Student: Which surface does this nanobody cover on its target, a bacterial GlxA family transcriptional regulator with an amidase domain?

The target sequence: MSAVGITPATWVEEARVSAARHLLEQGSEAPKQVAAHCGFADADVLRRAFVRHVGVTPAEYRKRFATISE

The starting nanobody: QVQLQESGGGLVMTGGSLRLSCAVSGRTFSILAVAWFRQAPGKEREFVSGMSWLGGSTYSADSVKDRFTISRDKTKNTVYLQMNSLKPEDTAVYYCAAMLVSGPGLGVRPEDYDYWGQGTQVTVSS

Backbone model:
Amino acid sequence: MSAVGITPATWVEEARVSAARHLLEQGSEAPKQVAAHCGFADADVLRRAFVRHVGVTPAEYRKRFATISE
Amino acid sequence: QVQLQESGGGLVMTGGSLRLSCAVSGRTFSILAVAWFRQAPGKEREFVSGMSWLGGSTYSADSVKDRFTISRDKTKNTVYLQMNSLKPEDTAVYYCAAMLVSGPGLGVRPEDYDYWGQGTQVTVSS
């Protein structure tokens, strides 16, 4: 029986969200460009996956990260 | 342009342990995940264990998940595979591979990985 909570698809999706998180922390690229750089089909796919794993939108994350890091 | 170099292979008795290393260099900012694959004689390459590059989450094949642990030294771009309780069926050439962020892969097939090391032989004897 497989371990609960992890599949290949979920593992790769988490990896792409982590890459997107990193880009959002370092720059101001548009959501479409962030999605393309991280292997998402489009900005909506990125947004939904990002909310699923992080709990906030990419835009909200960037805003909060900039506030915390200052 | 990512380079991968495996080391740490060798001969070990059944029940023994080995730690493999994968030194990663080049354009590491483009890496989504690093994984270990293995290929036994007469068989296809198979996924062993992988780790997301930035997030650090891991995924391992069921056959090894309770015996092998993947890890990374954050101060070096080096990924490790700790192999415990080794069995003769673990005998194979072990490869380190990198999947790029831009790739559409699922992460567990050899074709999902863009860069490969040369491999290191692991032999488990009775």

Tutor: A mostly helical surface, running from target Ile6 to His22 and taking in a patch around His37 and Cys38. Both chains are numbered sequentially, without an antibody numbering scheme. Every structure and effect on binding here comes from computation rather than measurement.

Student: Categorise L32F: affinity-enhancing, affinity-reducing, or affinity-neutral.

Tutor: Predicted to be strongly affinity-reducing. Leu32, in the binder's CDR1 loop, rests against target Ala15 and Arg16, whereas the phenylalanine design has no reliable placement. A rigid ring may be too bulky so close to the helix.

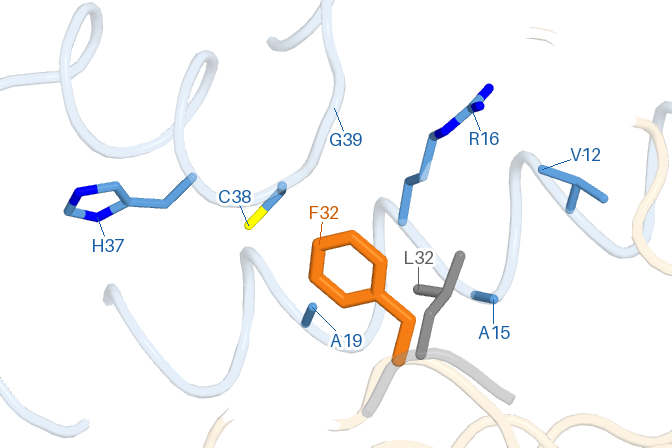
L32F near target Ala15 and Arg16, with the old side chain gray, the new one orange and target residues blue. These views use one predicted model apiece and draw its polar contacts as dashes; only those that persist from model to model count as bonds in the text.

Student: Is V108Y harmful or helpful to the complex?

Tutor: Harmful, by prediction. Val108 in CDR3 meets target Pro8, a pairing of compact nonpolar groups. With tyrosine the binding geometry becomes uncertain, perhaps because the larger side chain lacks room.

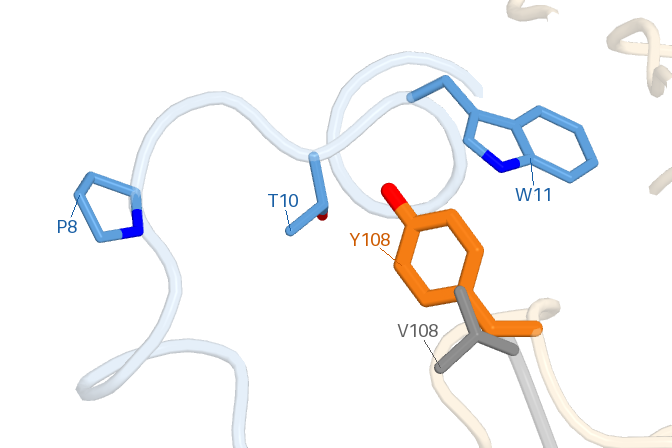
V108Y beside target Pro8, Thr10 and Trp11.

Student: Tell me if S52H compromises binding.

Tutor: Yes, predicted binding is severely compromised. Ser52 in CDR2 sits against target Ala15, and two such small residues allow a close approach. Histidine plausibly prevents that, though no dependable complex emerges to show it.

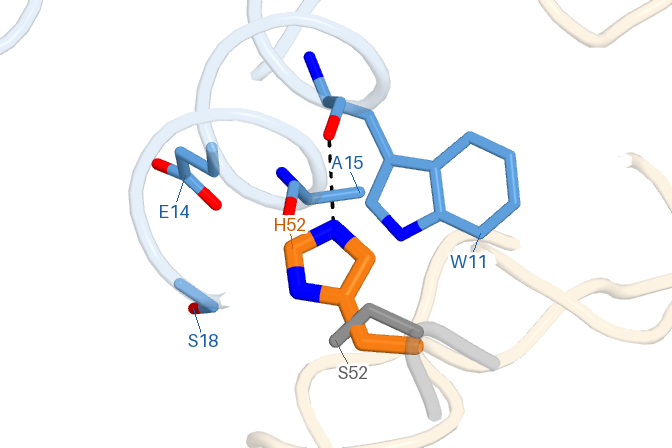
S52H near target Trp11, Glu14, Ala15 and Ser18.

Student: Estimate whether S52R+Y59N+G103L improves, impairs, or maintains binding.

Tutor: It is expected to impair binding greatly. Besides crowding target Ala15 with arginine, perhaps, it removes CDR2's Tyr59 ring, which covers target Ile6, Thr7, Pro8 and Trp11. It also alters CDR3's Gly103, which makes a backbone hydrogen bond to target Arg16. The design cannot be placed convincingly, and no single replacement can take the blame.

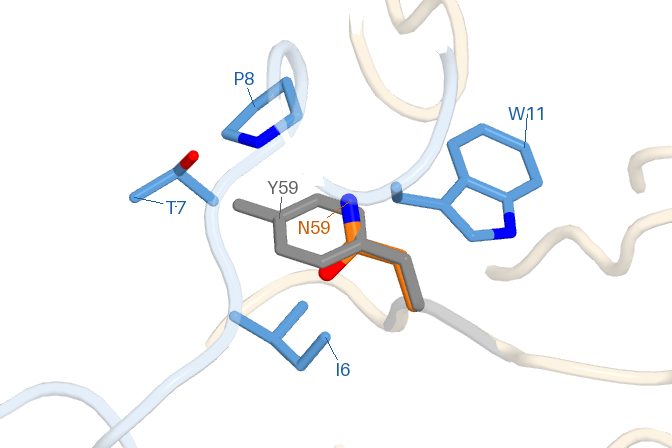
Y59N laid onto the earlier design's pose, near target Ile6, Thr7, Pro8 and Trp11.

Student: How would you categorise G50H+G55N+S57P?

Tutor: As sharply affinity-reducing in the model. In CDR2, Gly50 grazes target Trp11, Gly55 grazes target Ser18, and Ser57 has a backbone hydrogen bond to that tryptophan. No trustworthy arrangement remains afterwards. Losing glycines while adding proline may distort the loop.

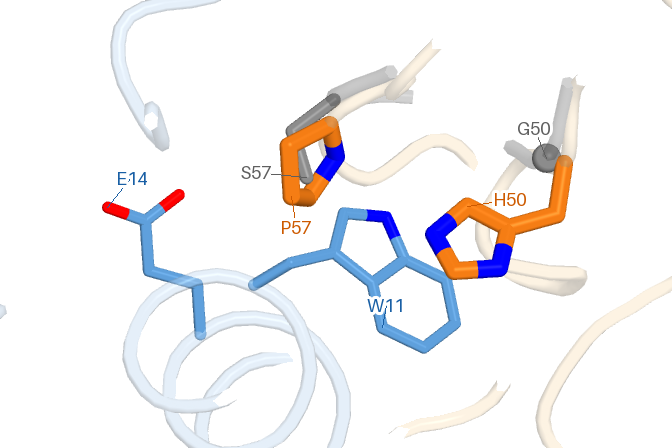
S57P and G50H near target Trp11 and Glu14.

Student: Is G103S harmful or helpful?

Tutor: Neither; it is computed to be roughly neutral. Serine keeps this CDR3 position's backbone hydrogen bond to target Arg16, which apparently does not require glycine. The starting nanobody remains the best design so far.

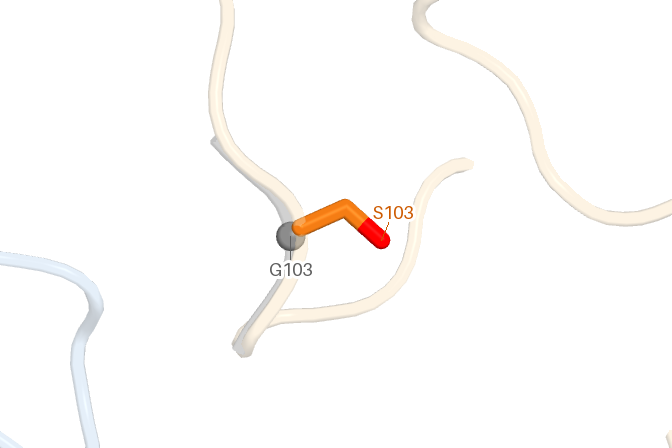
G103S, with no target residue close enough to be drawn.

Student: Does V101P compromise binding?

Tutor: No, predicted binding is intact and about the same. Proline retains valine's backbone hydrogen bond from CDR3 to target Arg16 and adds packing against target Cys38. The extra contact brings no evident gain, so the replacement is not kept.

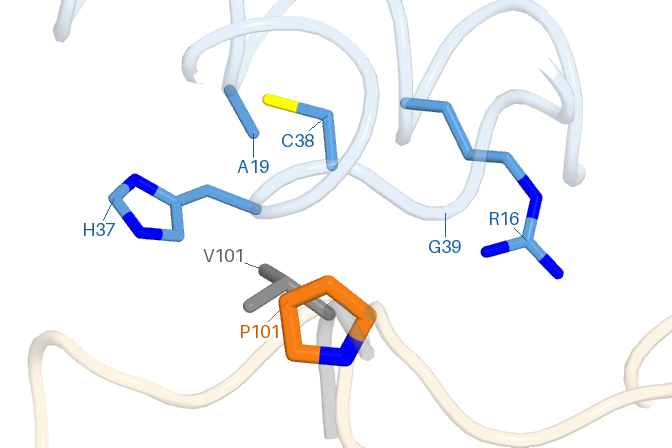
V101P near target Arg16, Ala19 and Cys38.

Student: Would T58Y+G107V improve, impair, or maintain binding?

Tutor: The prediction is a large impairment. Thr58 in CDR2 brushes target Ile6 and Trp11, while Gly107 in CDR3 brushes target Trp11 and Val12. Enlarging both leaves no credible docking, possibly through crowding around the tryptophan.

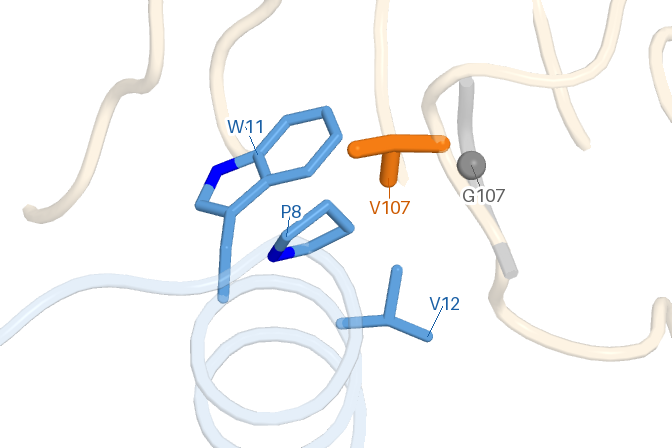
G107V laid onto the earlier design's pose, near target Pro8, Trp11 and Val12.

Student: Which affinity category fits L106V?

Tutor: Affinity-enhancing, as modelled, and this becomes the best design so far. Leu106 in CDR3 lightly touches target Pro8 and Val12; valine does likewise and also skims target Ala9. A shorter nonpolar side chain may settle more easily, but such faint contacts hardly explain the gain.

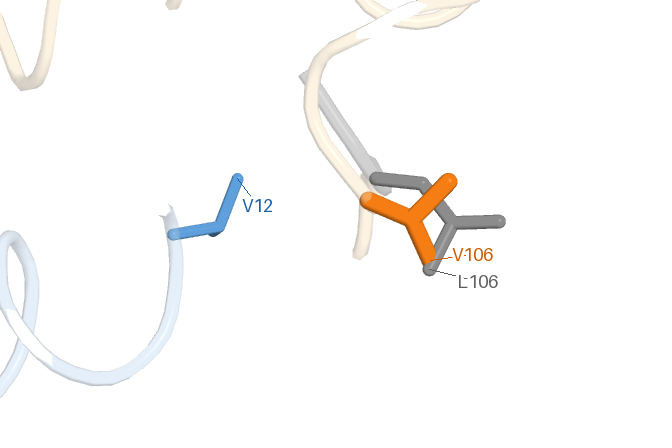
L106V beside target Val12.

Student: Is A33L+L100R+S102G harmful or helpful on top of that?

Tutor: Helpful, the prediction says, and all three replacements are carried forward. Leu33 in CDR1 lies against target Trp11 as alanine does, but offers more nonpolar surface. In CDR3, position 100 has no persistent contact before or after, while Gly102 newly grazes target His37, Cys38 and Gly39. The gain comes although binder Met99 loses its packing on target Val12, and binder Val101 its backbone hydrogen bond to target Arg16. Better filling beside the tryptophan is plausible, but the contributions are not separated.

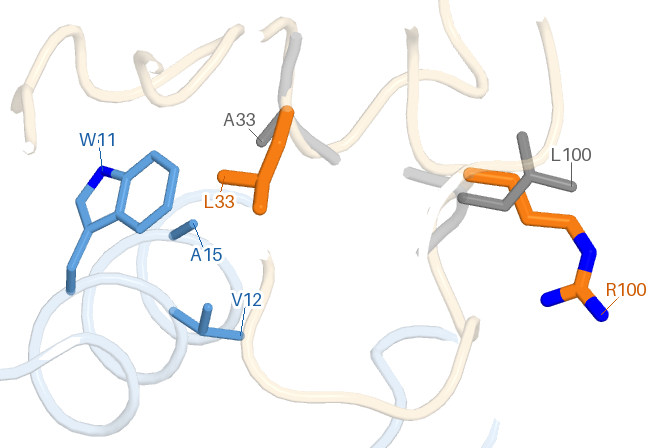
A33L and L100R, with target Trp11, Val12 and Ala15.

Student: Tell me if L33F+L54F+V108A compromises binding.

Tutor: Yes, modelled binding suffers badly. Locally, little seems lost: binder Phe33 still meets target Trp11, CDR2's Phe54 still covers target Ser18, Ala19 and His22, and binder Ala108 reaches target Trp11 as well as Pro8. Binder Met99 even regains target Val12. However, binder Ser57 loses its backbone hydrogen bond to the tryptophan, and binder Tyr59 leaves target Thr7 and Pro8. Together the replacements may shift CDR2.

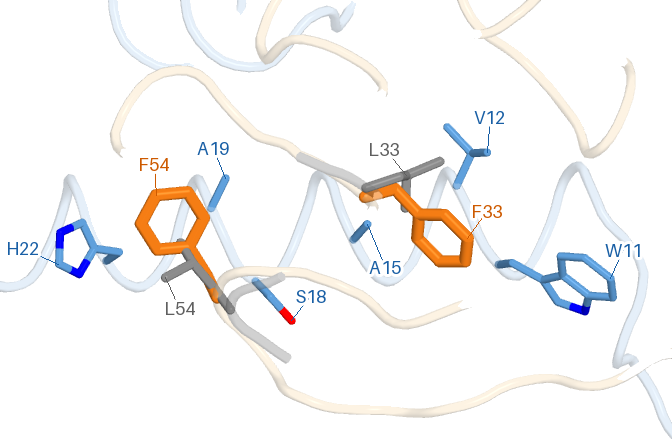
L54F and L33F, with target Trp11, Ser18, Ala19 and His22.

Student: Estimate the effect of L33A+V101P+G102R.

Tutor: It likely impairs binding, according to the model. Binder Ala33 still contacts target Trp11. In CDR3, light touches give way to Pro101 packing against target Cys38 and Arg102 forming a backbone hydrogen bond to target Arg16. Yet hydrogen bonds vanish between binder Ser57 and target Glu14, and between binder Gly105 and target Arg16. Those losses, or the smaller side chain at 33, may outweigh the gains.

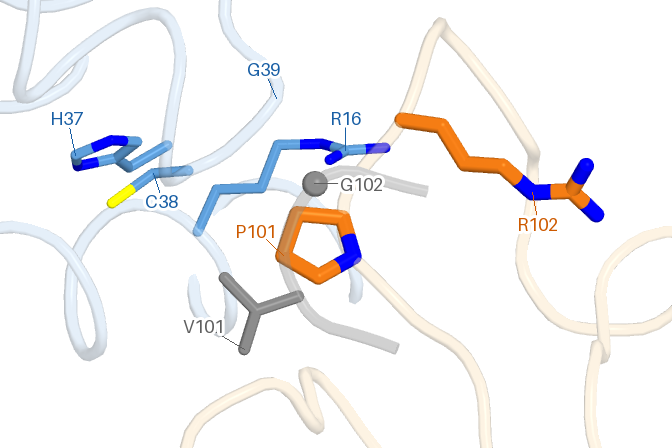
V101P and G102R near target Arg16, His37, Cys38 and Gly39.

Student: Categorise G50L+G107N for me.

Tutor: Heavily affinity-reducing, by prediction. Both binder glycines lie at the edge of target Trp11, with Gly107 also near target Val12, and their replacement leaves the complex unresolved. Having no side chain may be what makes room for the tryptophan.

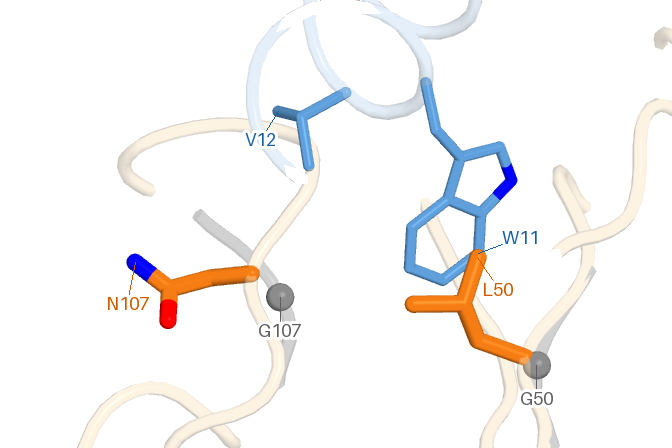
G107N and G50L laid onto the earlier design's pose, near target Trp11 and Val12.

Student: Does G55S+G103S harm or help the complex?

Tutor: It is predicted to help, and becomes the best design so far. Binder Gly55 only skims target Glu14 and Ser18, whereas Ser55 hydrogen-bonds to that glutamate; a small hydroxyl suits a carboxylate. Binder Ser103 preserves the backbone bond to target Arg16. Since G103S alone is neutral in the starting nanobody, G55S is the likelier contributor.

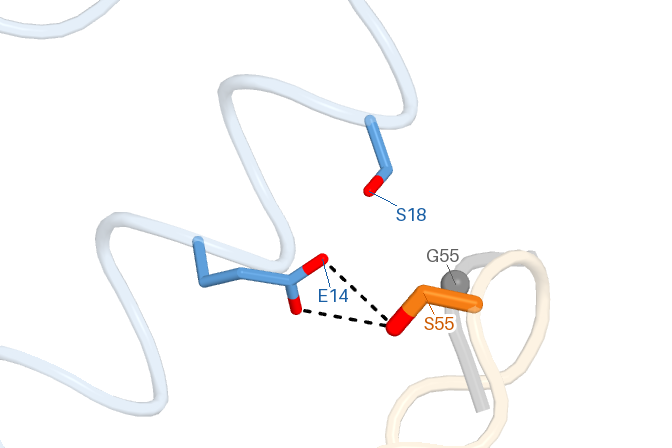
G55S beside target Glu14 and Ser18.

Student: Is binding compromised by Y59F+G107E?

Tutor: Yes, severely, in the computed complex. Binder Phe59 keeps tyrosine's contacts with target Ile6, Thr7, Pro8 and Trp11. Binder position 107 goes from grazing target Trp11 and Val12 to grazing Pro8, Ala9 and Val12. A charge beside that nonpolar patch may be costly, but the missing tyrosine hydroxyl could matter too.

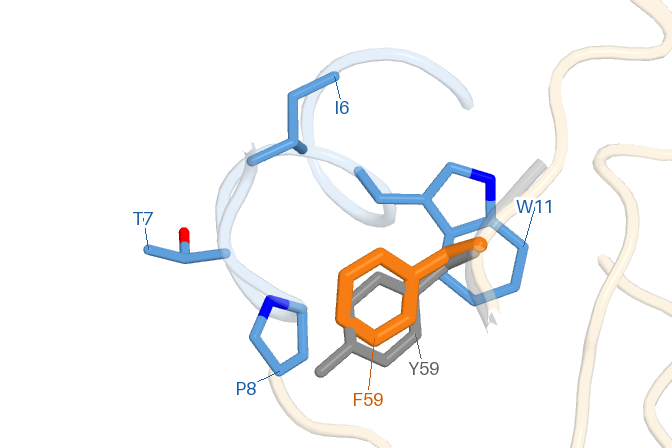
Y59F near target Ile6, Thr7, Pro8 and Trp11.

Student: Estimate whether L33S improves, impairs, or maintains binding.

Tutor: It is expected to impair binding greatly. Serine still contacts target Trp11, but is small and polar where leucine offers a broad nonpolar surface. Binder Ser57 also loses its hydrogen bonds to target Trp11 and Glu14, suggesting that leucine helps seat the helix against CDR2.

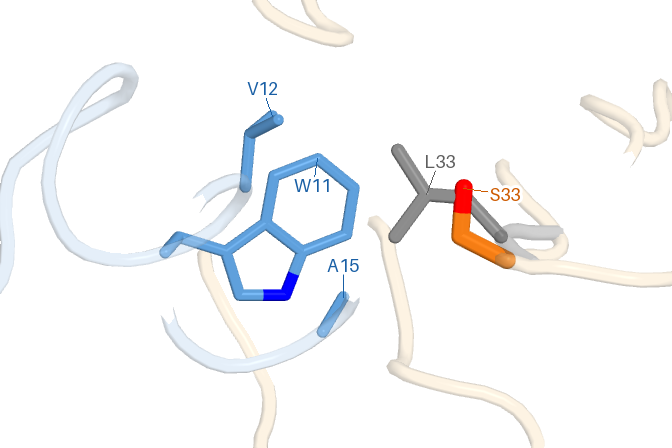
L33S near target Trp11, Val12 and Ala15.

Student: Which design is best overall?

Tutor: The one carrying A33L+G55S+L100R+S102G+G103S+L106V. Its predicted binding is far better than the starting nanobody's, with moderate confidence in the modelled interface.

Its sequence: QVQLQESGGGLVMTGGSLRLSCAVSGRTFSILLVAWFRQAPGKEREFVSGMSWLSGSTYSADSVKDRFTISRDKTKNTVYLQMNSLKPEDTAVYYCAAMRVGSPGVGVRPEDYDYWGQGTQVTVSS

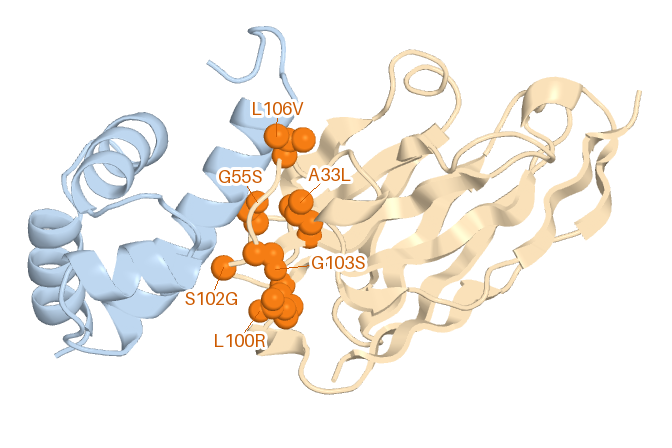
The final complex, with the target pale blue, the binder pale orange and side chains that differ from the start as orange spheres.

Student: So what does this target want from a binder?

Tutor: The predictions favor a nonpolar cradle for target Trp11, built from binder Leu33, framework Phe47 and the aromatic ring of Tyr59. Around it they favor aliphatic or small side chains: binder Leu32 and Ser52 at target Ala15, binder Leu54 and Val101 at target Ala19, and binder Val108 at target Pro8, with valine preferred to leucine at 106.

Hydrogen bonds complete the favored interface. Binder Ser55 and Ser57 engage target Glu14, while backbone bonds link binder Ser57 to target Trp11, binder Ser103 and Gly105 to target Arg16, and binder Gly102 to target His37.

The predictions disfavor the rings tried at binder positions 32, 52 and 108, and serine at 33. They also favor leaving binder Gly50 and Gly107 alone, though that evidence comes only from combined replacements.